# Reshaping an antibody interface on a TRASH domain protein

The target, a TRASH domain-containing protein from Deferribacterales: MLKFLITGLLIYLAFTLFRKKKVESEQKEISDSVDLVKDEICGTYVEITSPYKVKYYDKIYYFCSKECMDKFIESKKNN

The starting antibody Fv: VH: EVKLVESGGDLVKPGGSLKLSCAASGFTFSDYFMSWVRQTPDKRLEWVATINDDGSYTYYPDSVKGRFTISRDNAKNTLYLQIDSLKSEDTAIYFCARVQDGLYMDYWGQGTSVTVSS VL: DIVMTQSPATLSVTPGDRVSLSCRASQTITILVHWYQQKSHESPRLLIKFAKTLESGIPSRFSGSGSGSDFTLSINSVEPEDVGVYYCQNARGPPITFGGGTKLEIK

Computed backbone of the complex, before any changes:
Amino acid sequence: MLKFLITGLLIYLAFTLFRKKKVESEQKEISDSVDLVKDEICGTYVEITSPYKVKYYDKIYYFCSKECMDKFIESKKNN
Amino acid sequence: EVKLVESGGDLVKPGGSLKLSCAASGFTFSDYFMSWVRQTPDKRLEWVATINDDGSYTYYPDSVKGRFTISRDNAKNTLYLQIDSLKSEDTAIYFCARVQDGLYMDYWGQGTSVTVSS
Amino acid sequence: DIVMTQSPATLSVTPGDRVSLSCRASQTITILVHWYQQKSHESPRLLIKFAKTLESGIPSRFSGSGSGSDFTLSINSVEPEDVGVYYCQNARGPPITFGGGTKLEIK
């Protein structure tokens, strides 16, 4: 009984670690090729040199355009 | 299997209106941005609208802004395009497409044909 | 709006040839370009994303290169089923724009 629980837990942990490594590798490949971050409003990627940026709490958000930056600012004022 | 099926294309007169639909299945529709892209008779592709996952943001090129309205019903897994004040240059095959981060379109429907003629 | 200019308009080749299709953006878009193939009477199909990342299920004879404003789609040995029109897409942000396409045909 205990052996089945331990074996099941180890298989589950191995599976979750494999998926996590795969996701991290794919995200790192895109980020490392150019200094790009996601514009969370329109869904594209932008350079960290973009002039359209907002500091919100401890994070800097980057945008592809003034339109996306303004949409982000407006979404935060209503809360 | 991801599947997108457009409908509602028709022969219409200039100044008329038309509403296109896109039925989505095989994925969690509410997690994805969606787009409409049209192909004109000269085979050029033209993006005409994008909507974000919950429908709170929409995007249009200047060429259709004010006449085209993209919308979605996440409960029905359906994307819509309302086309008003139809012009002859709106004659095209209209595709719906699923949008991924980076604004690439990984799945496209078969398209629905809109013809605007006097 | 960012203009995407593709050349040549038509490319006639023999099976087995190595071919390159050009796409130029009117301003830098870094690697934010995607490539699509459209065969006759079909919908566009994603081939390459972010300039050079091959989409799952696409044959390895397809490759992409470039960064900034000059991009290339290459087929290292053309097969008869590769006949169709190839489009590049700007993804720098809305508005999304496409190139005019390159028609690939077999002579």

The site centers on the target's Ile41–Cys42 loop and the strand from Gly43 to Glu47, with Lys38 and a helix bearing Lys71 nearby. Antibody residues are marked heavy or light and numbered sequentially along each chain; all others belong to the target. Every structure and binding outcome here is computed, with no experiment behind it. Each variant is compared with the parent sequence, the best design so far.

## The CDR3 loops and the central strand

Through heavy Y59I/D101Y/L103K, predicted affinity falls sharply. No reliable pose emerges. The swaps remove the tyrosine that hydrogen-bonds to the Ile41 backbone, the aspartate paired with Lys38, and the leucine lying over Gly43 and Thr44.

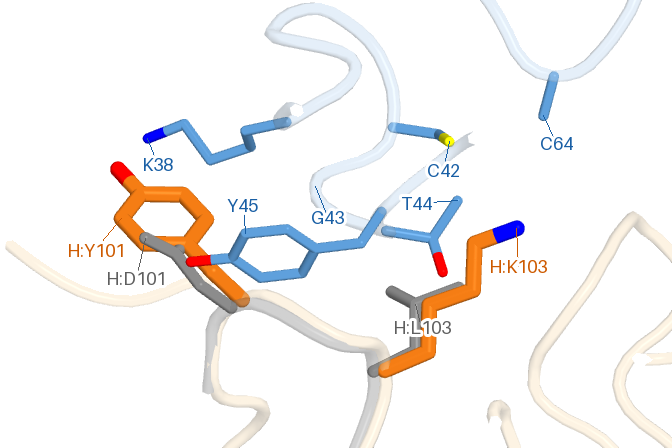
Heavy D101Y/L103K overlaid on the parent pose near Lys38, Gly43 and Thr44, with old side chains gray, new ones orange and target residues blue. Throughout, dashed lines are the polar contacts of just the one model drawn; the text goes by what most predictions agree on, which may be fewer bonds.

For heavy L103Y with light F50L/G93P, the forecast is that binding is far down. The placement is uncertain, but a larger ring may crowd Gly43 and Thr44, while leucine offers Ile30 and Tyr45 less surface than light Phe50 does.

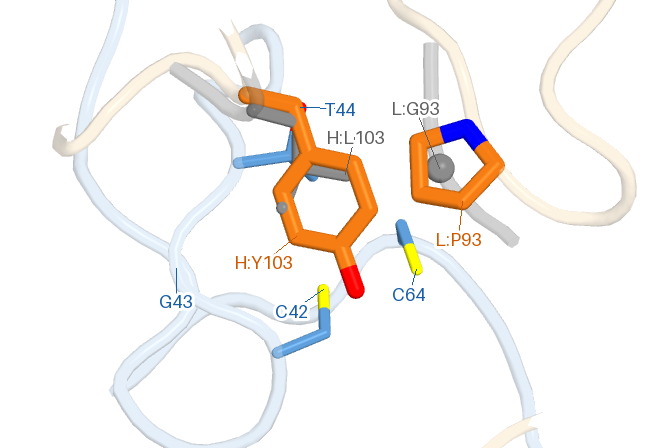
Heavy L103Y and light G93P beside Gly43, Thr44 and Cys64.

With heavy D101Y and light R92M/G93S present, the modelled hold loosens greatly. Heavy Tyr101 gives up the Lys38 salt bridge, but packs against Lys38, Glu40 and Gly43 and bonds to Gln27 through its backbone. Light Met92 only grazes the target, and light Ser93 meets Cys64. These contacts do not readily explain so large a drop.

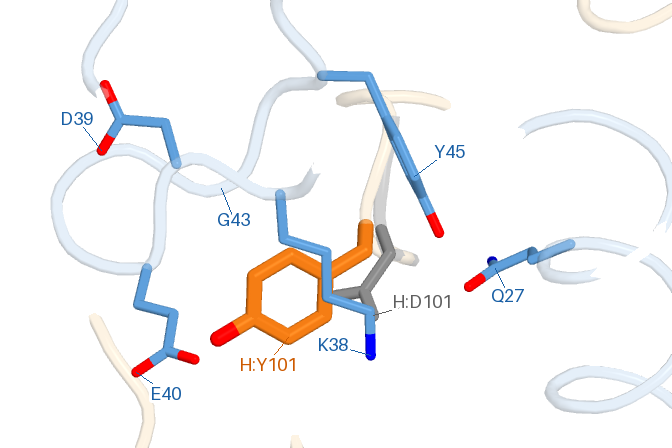
Heavy D101Y near Gln27, Lys38 and Glu40, with the parent overlaid on the new pose.

## The flanks of the site

The heavy Y57F plus light L32D/A91S/R92K variant is predicted to bind far more weakly than the parent sequence. Its pose is unresolved. Heavy position 57 keeps a ring, whereas light position 32, which packs against Tyr45, takes on a charge that may be costly to bury.

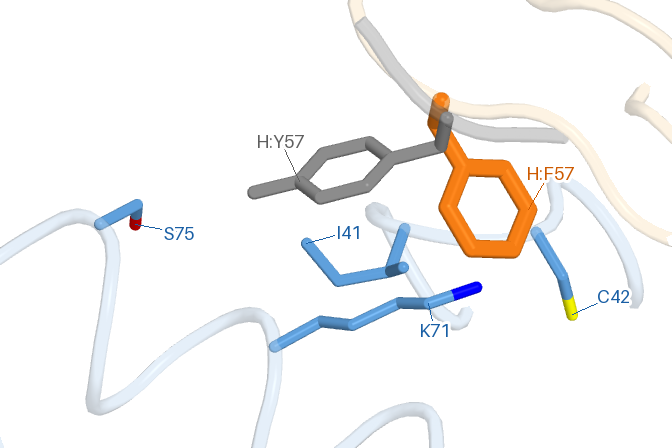
Heavy Y57F overlaid on the parent pose near Ile41, Lys71 and Ser75.

Light T30A/I31F/L32E/G93D lowers computed affinity steeply. No dependable complex is found. In the parent, light Thr30 touches Glu47, light Ile31 covers Val34 and Leu36, and light Leu32 meets Tyr45. Added bulk and acidic groups plausibly suit this largely nonpolar patch poorly.

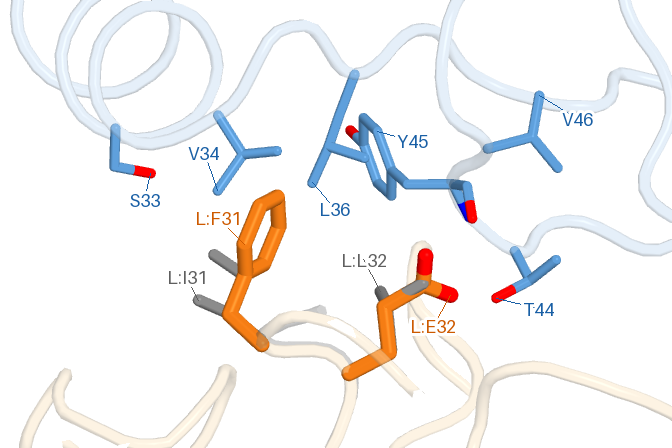
Light I31F/L32E overlaid on the parent pose near Val34, Leu36 and Tyr45.

## The Ile41–Cys42 loop and its surroundings

The prediction for heavy D31S/F33R/Y57H is that binding is up. Where heavy Phe33 simply rests on Cys42, arginine keeps that contact and hydrogen-bonds to the backbone of Glu40, Ile41 and Cys42. Its guanidinium group suits exposed carbonyls and is the likeliest source of the gain, though it is not tested alone. Heavy His57 still meets Ile41 and Lys71, and heavy position 31 makes no lasting contact. This variant becomes the parent sequence.

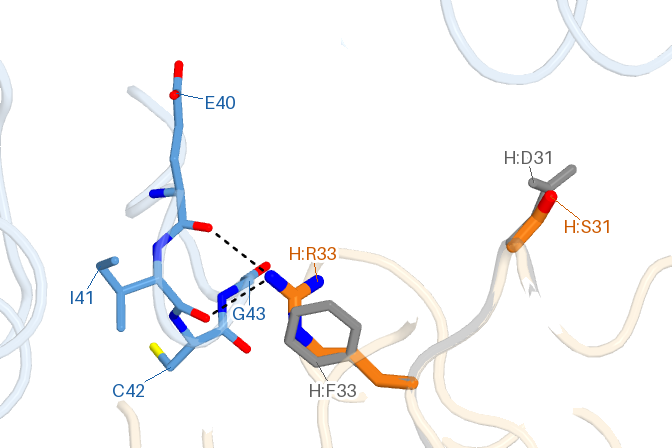
Heavy F33R/D31S and target Glu40 to Gly43, with the earlier binder overlaid on the new pose.

Given heavy T58W/D101G and light G93N/P94L, the hold is expected to slacken severely. The model settles on no clear pose. Glycine leaves no side chain for Lys38 and Tyr45, and leucine replaces the rigid light Pro94 against Cys42; either could contribute.

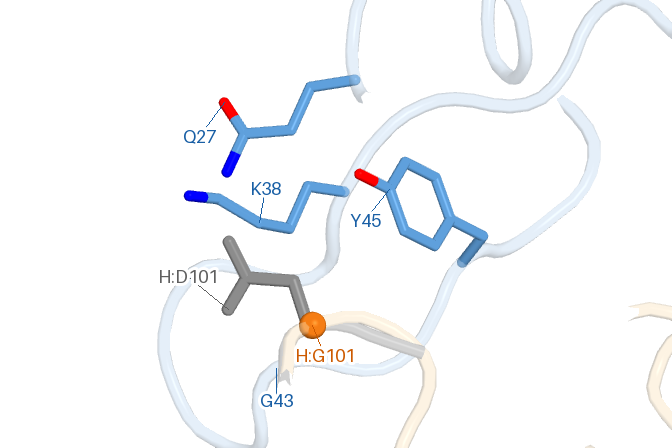
Heavy D101G overlaid on the parent pose near Lys38 and Tyr45.

The variant carrying heavy T58I/Y104I and light L32F/P94L has much weaker predicted binding than the parent. Its position on the target is doubtful. Light position 32 stays nonpolar this time, so size or shape may also matter beside Tyr45, although light Pro94 is lost again too.

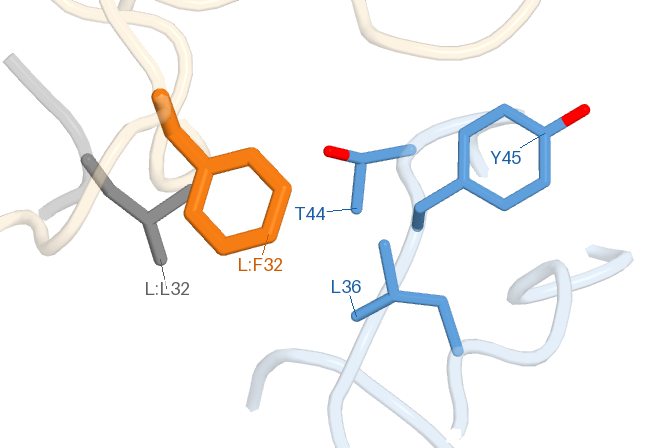
Light L32F beside Leu36, Thr44 and Tyr45.

## Backbone contacts along the strand and helix

With heavy G102N and light T30Y/R92V, modelled affinity drops a long way. No trustworthy pose results. In the parent, heavy Gly102 pairs backbone to backbone with Gly43, an approach that may leave no room for a side chain. The light Arg92 that now bonds to the Cys64 backbone is also removed.

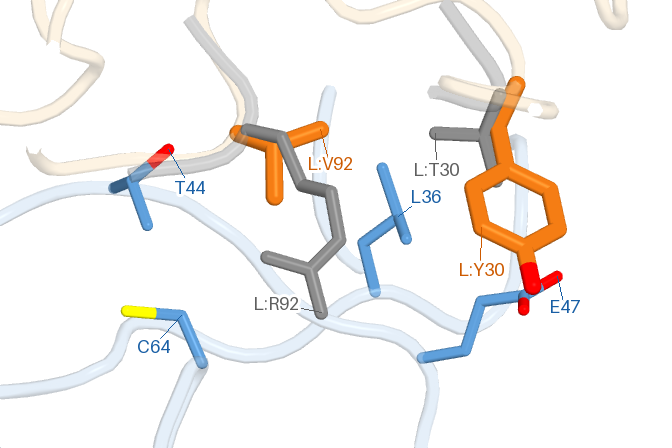
Light T30Y/R92V overlaid on the parent pose near Glu47 and Cys64.

For heavy D101I with light T30H/A91N, binding is computed to be far down. The complex is poorly defined. Isoleucine offers Lys38 no polar partner, and a larger residue might disturb the backbone hydrogen bond from light Ala91 to Thr44.

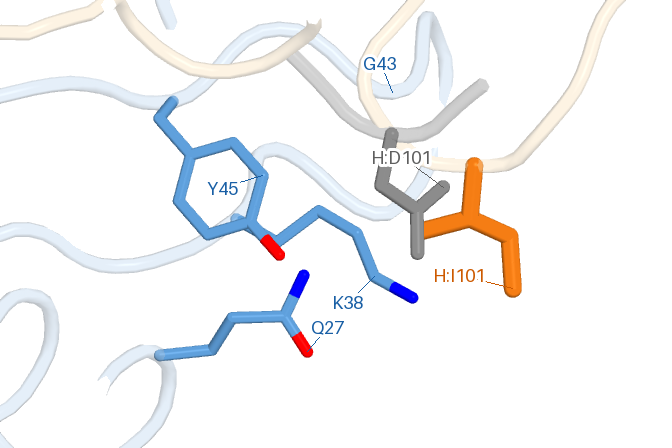
Heavy D101I beside Lys38, Gly43 and Tyr45.

Provided heavy H57Q/T58D and light R92L are present, the predicted hold loosens. Heavy Asp58 retains the backbone bond to Lys71, but heavy Gln57 no longer reaches Ile41, and heavy Tyr59 loses its hydrogen bond there. Light Leu92 forfeits the bond to Cys64. The pattern suggests that a ring at heavy position 57 helps cover Ile41.

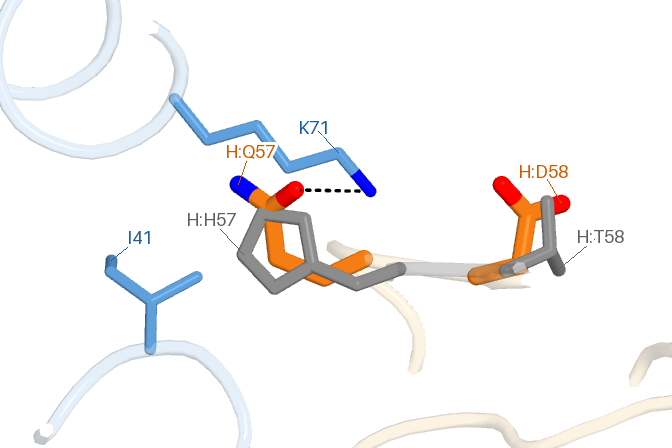
Heavy H57Q/T58D beside Ile41 and Lys71.

The heavy G102S/L103F plus light L32T/R92S variant is expected to bind much more weakly than the parent. No convincing pose is available. Both heavy swaps add bulk over Gly43, while the light swaps shorten the side chains facing Tyr45 and Cys64.

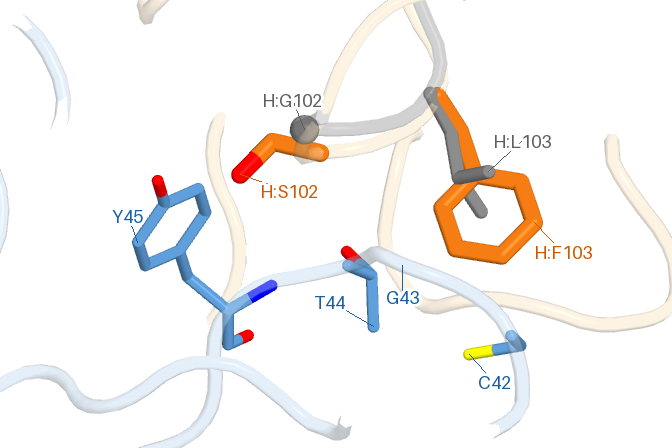
Heavy G102S/L103F overlaid on the parent pose near Gly43, Thr44 and Tyr45.

## CDR-H1, CDR-H2 and the Lys71 helix

Through heavy R33F/H57Y and light T30R, predicted affinity falls. Light Arg30 gains a salt bridge to Glu47, and heavy Tyr57 a bond to the Lys71 backbone. Heavy Phe33, however, can only pack on Ile41 and Cys42, and losing the arginine's hydrogen bonds probably outweighs both additions.

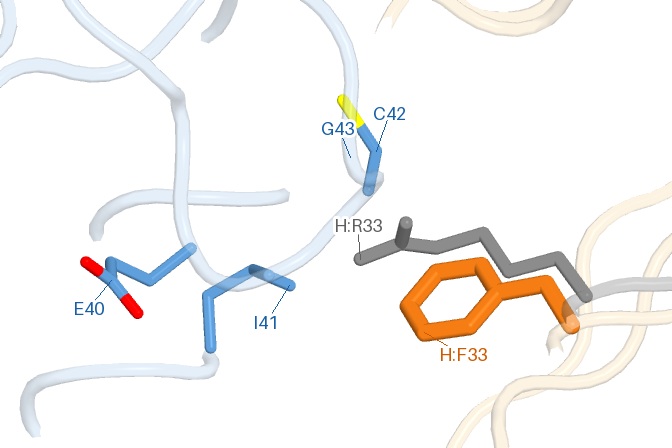
Heavy R33F beside Glu40, Ile41 and Cys42.

The call for heavy Y32H/H57F/Y59F/D101N is that modelled binding is up. Heavy Phe57 adds Ser75 to its contacts with Ile41 and Lys71. Heavy Phe59 lacks the hydroxyl that bonded to Ile41, but packs on Ile41, Cys42, Glu67, Cys68 and Lys71. This broader coverage of the helix may explain the gain. Heavy Asn101 stays against Lys38 and Tyr45 without a salt bridge, so that charge pair appears dispensable here. Heavy position 32 has no stable contact before or after. These swaps carry forward as the new parent sequence.

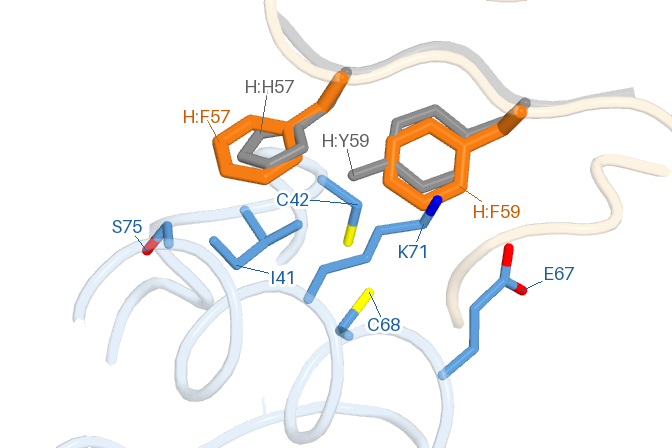
Heavy H57F/Y59F among Ile41, Glu67, Cys68, Lys71 and Ser75.

With heavy R33F/F59Y/N101S and light T30S, the computed hold loosens markedly. Heavy Tyr59 regains the Ile41 bond but leaves Glu67 and Cys68, heavy Phe57 loses Ser75, and the bonds from heavy Arg33 disappear. Light Ser30 only brushes Glu47. A new hydrogen bond from heavy Ser101 to Lys38 apparently cannot compensate.

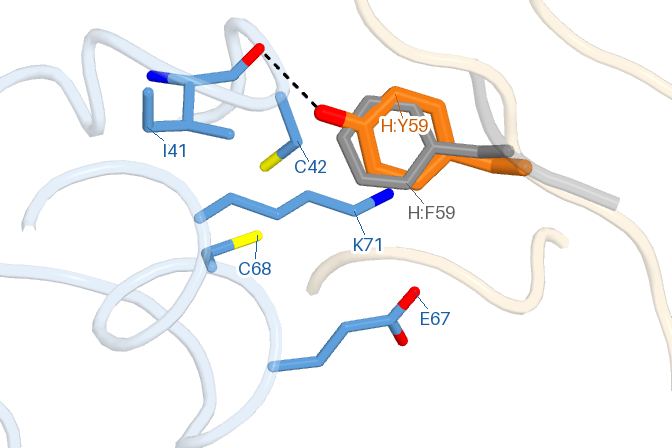
Heavy F59Y near Ile41, Glu67, Cys68 and Lys71.

The heavy F59W/G102Y plus light T30Y/I31L variant is predicted to bind far more weakly than the parent. It cannot be placed with assurance. Tryptophan may overfill the space between loop and helix, and tyrosine may obstruct the close approach to Gly43.

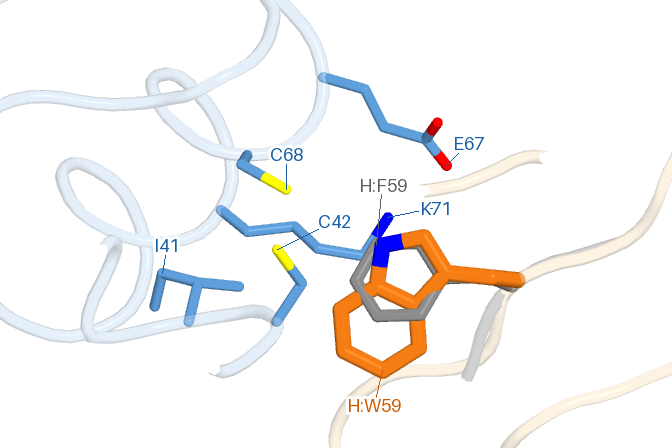
Heavy F59W near Cys42, Cys68 and Lys71.

## The whole interface

The best design carries heavy D31S/Y32H/F33R/Y57F/Y59F/D101N and an unchanged light chain. It has a confidently modelled interface and is predicted to bind far better than the start.

Its sequence: VH: EVKLVESGGDLVKPGGSLKLSCAASGFTFSSHRMSWVRQTPDKRLEWVATINDDGSFTFYPDSVKGRFTISRDNAKNTLYLQIDSLKSEDTAIYFCARVQNGLYMDYWGQGTSVTVSS VL: DIVMTQSPATLSVTPGDRVSLSCRASQTITILVHWYQQKSHESPRLLIKFAKTLESGIPSRFSGSGSGSDFTLSINSVEPEDVGVYYCQNARGPPITFGGGTKLEIK

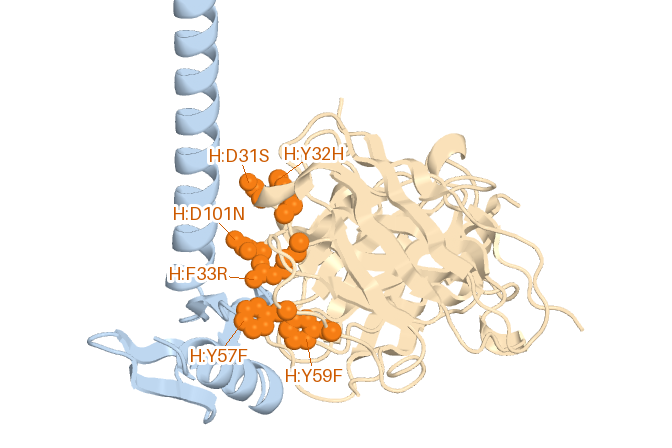
The final complex, with the target pale blue, the binder pale orange and side chains that differ from the start as orange spheres.

The predictions favor arginine at heavy 33, bonding to the backbone of Glu40 through Cys42, and phenylalanines at heavy 57 and 59, spanning Ile41 and the Lys71 helix. Along the strand they favor glycine at heavy 102 and leucine at heavy 103, with a compact polar residue such as asparagine at heavy 101 beside Lys38.

On the light chain, the favored design keeps nonpolar Ile31, Leu32 and Phe50 against the patch around Leu36 and Tyr45, and Pro94 on Cys42. Light Ala91 and Arg92 supply hydrogen bonds to Thr44 and Cys64, and light Lys49 pairs with Glu26.

The predictions argue against bulk over Gly43, charge at light 32, and giving up heavy Arg33 while adding polar contacts elsewhere. Since every variant combines several swaps, these preferences remain inferences about any single position.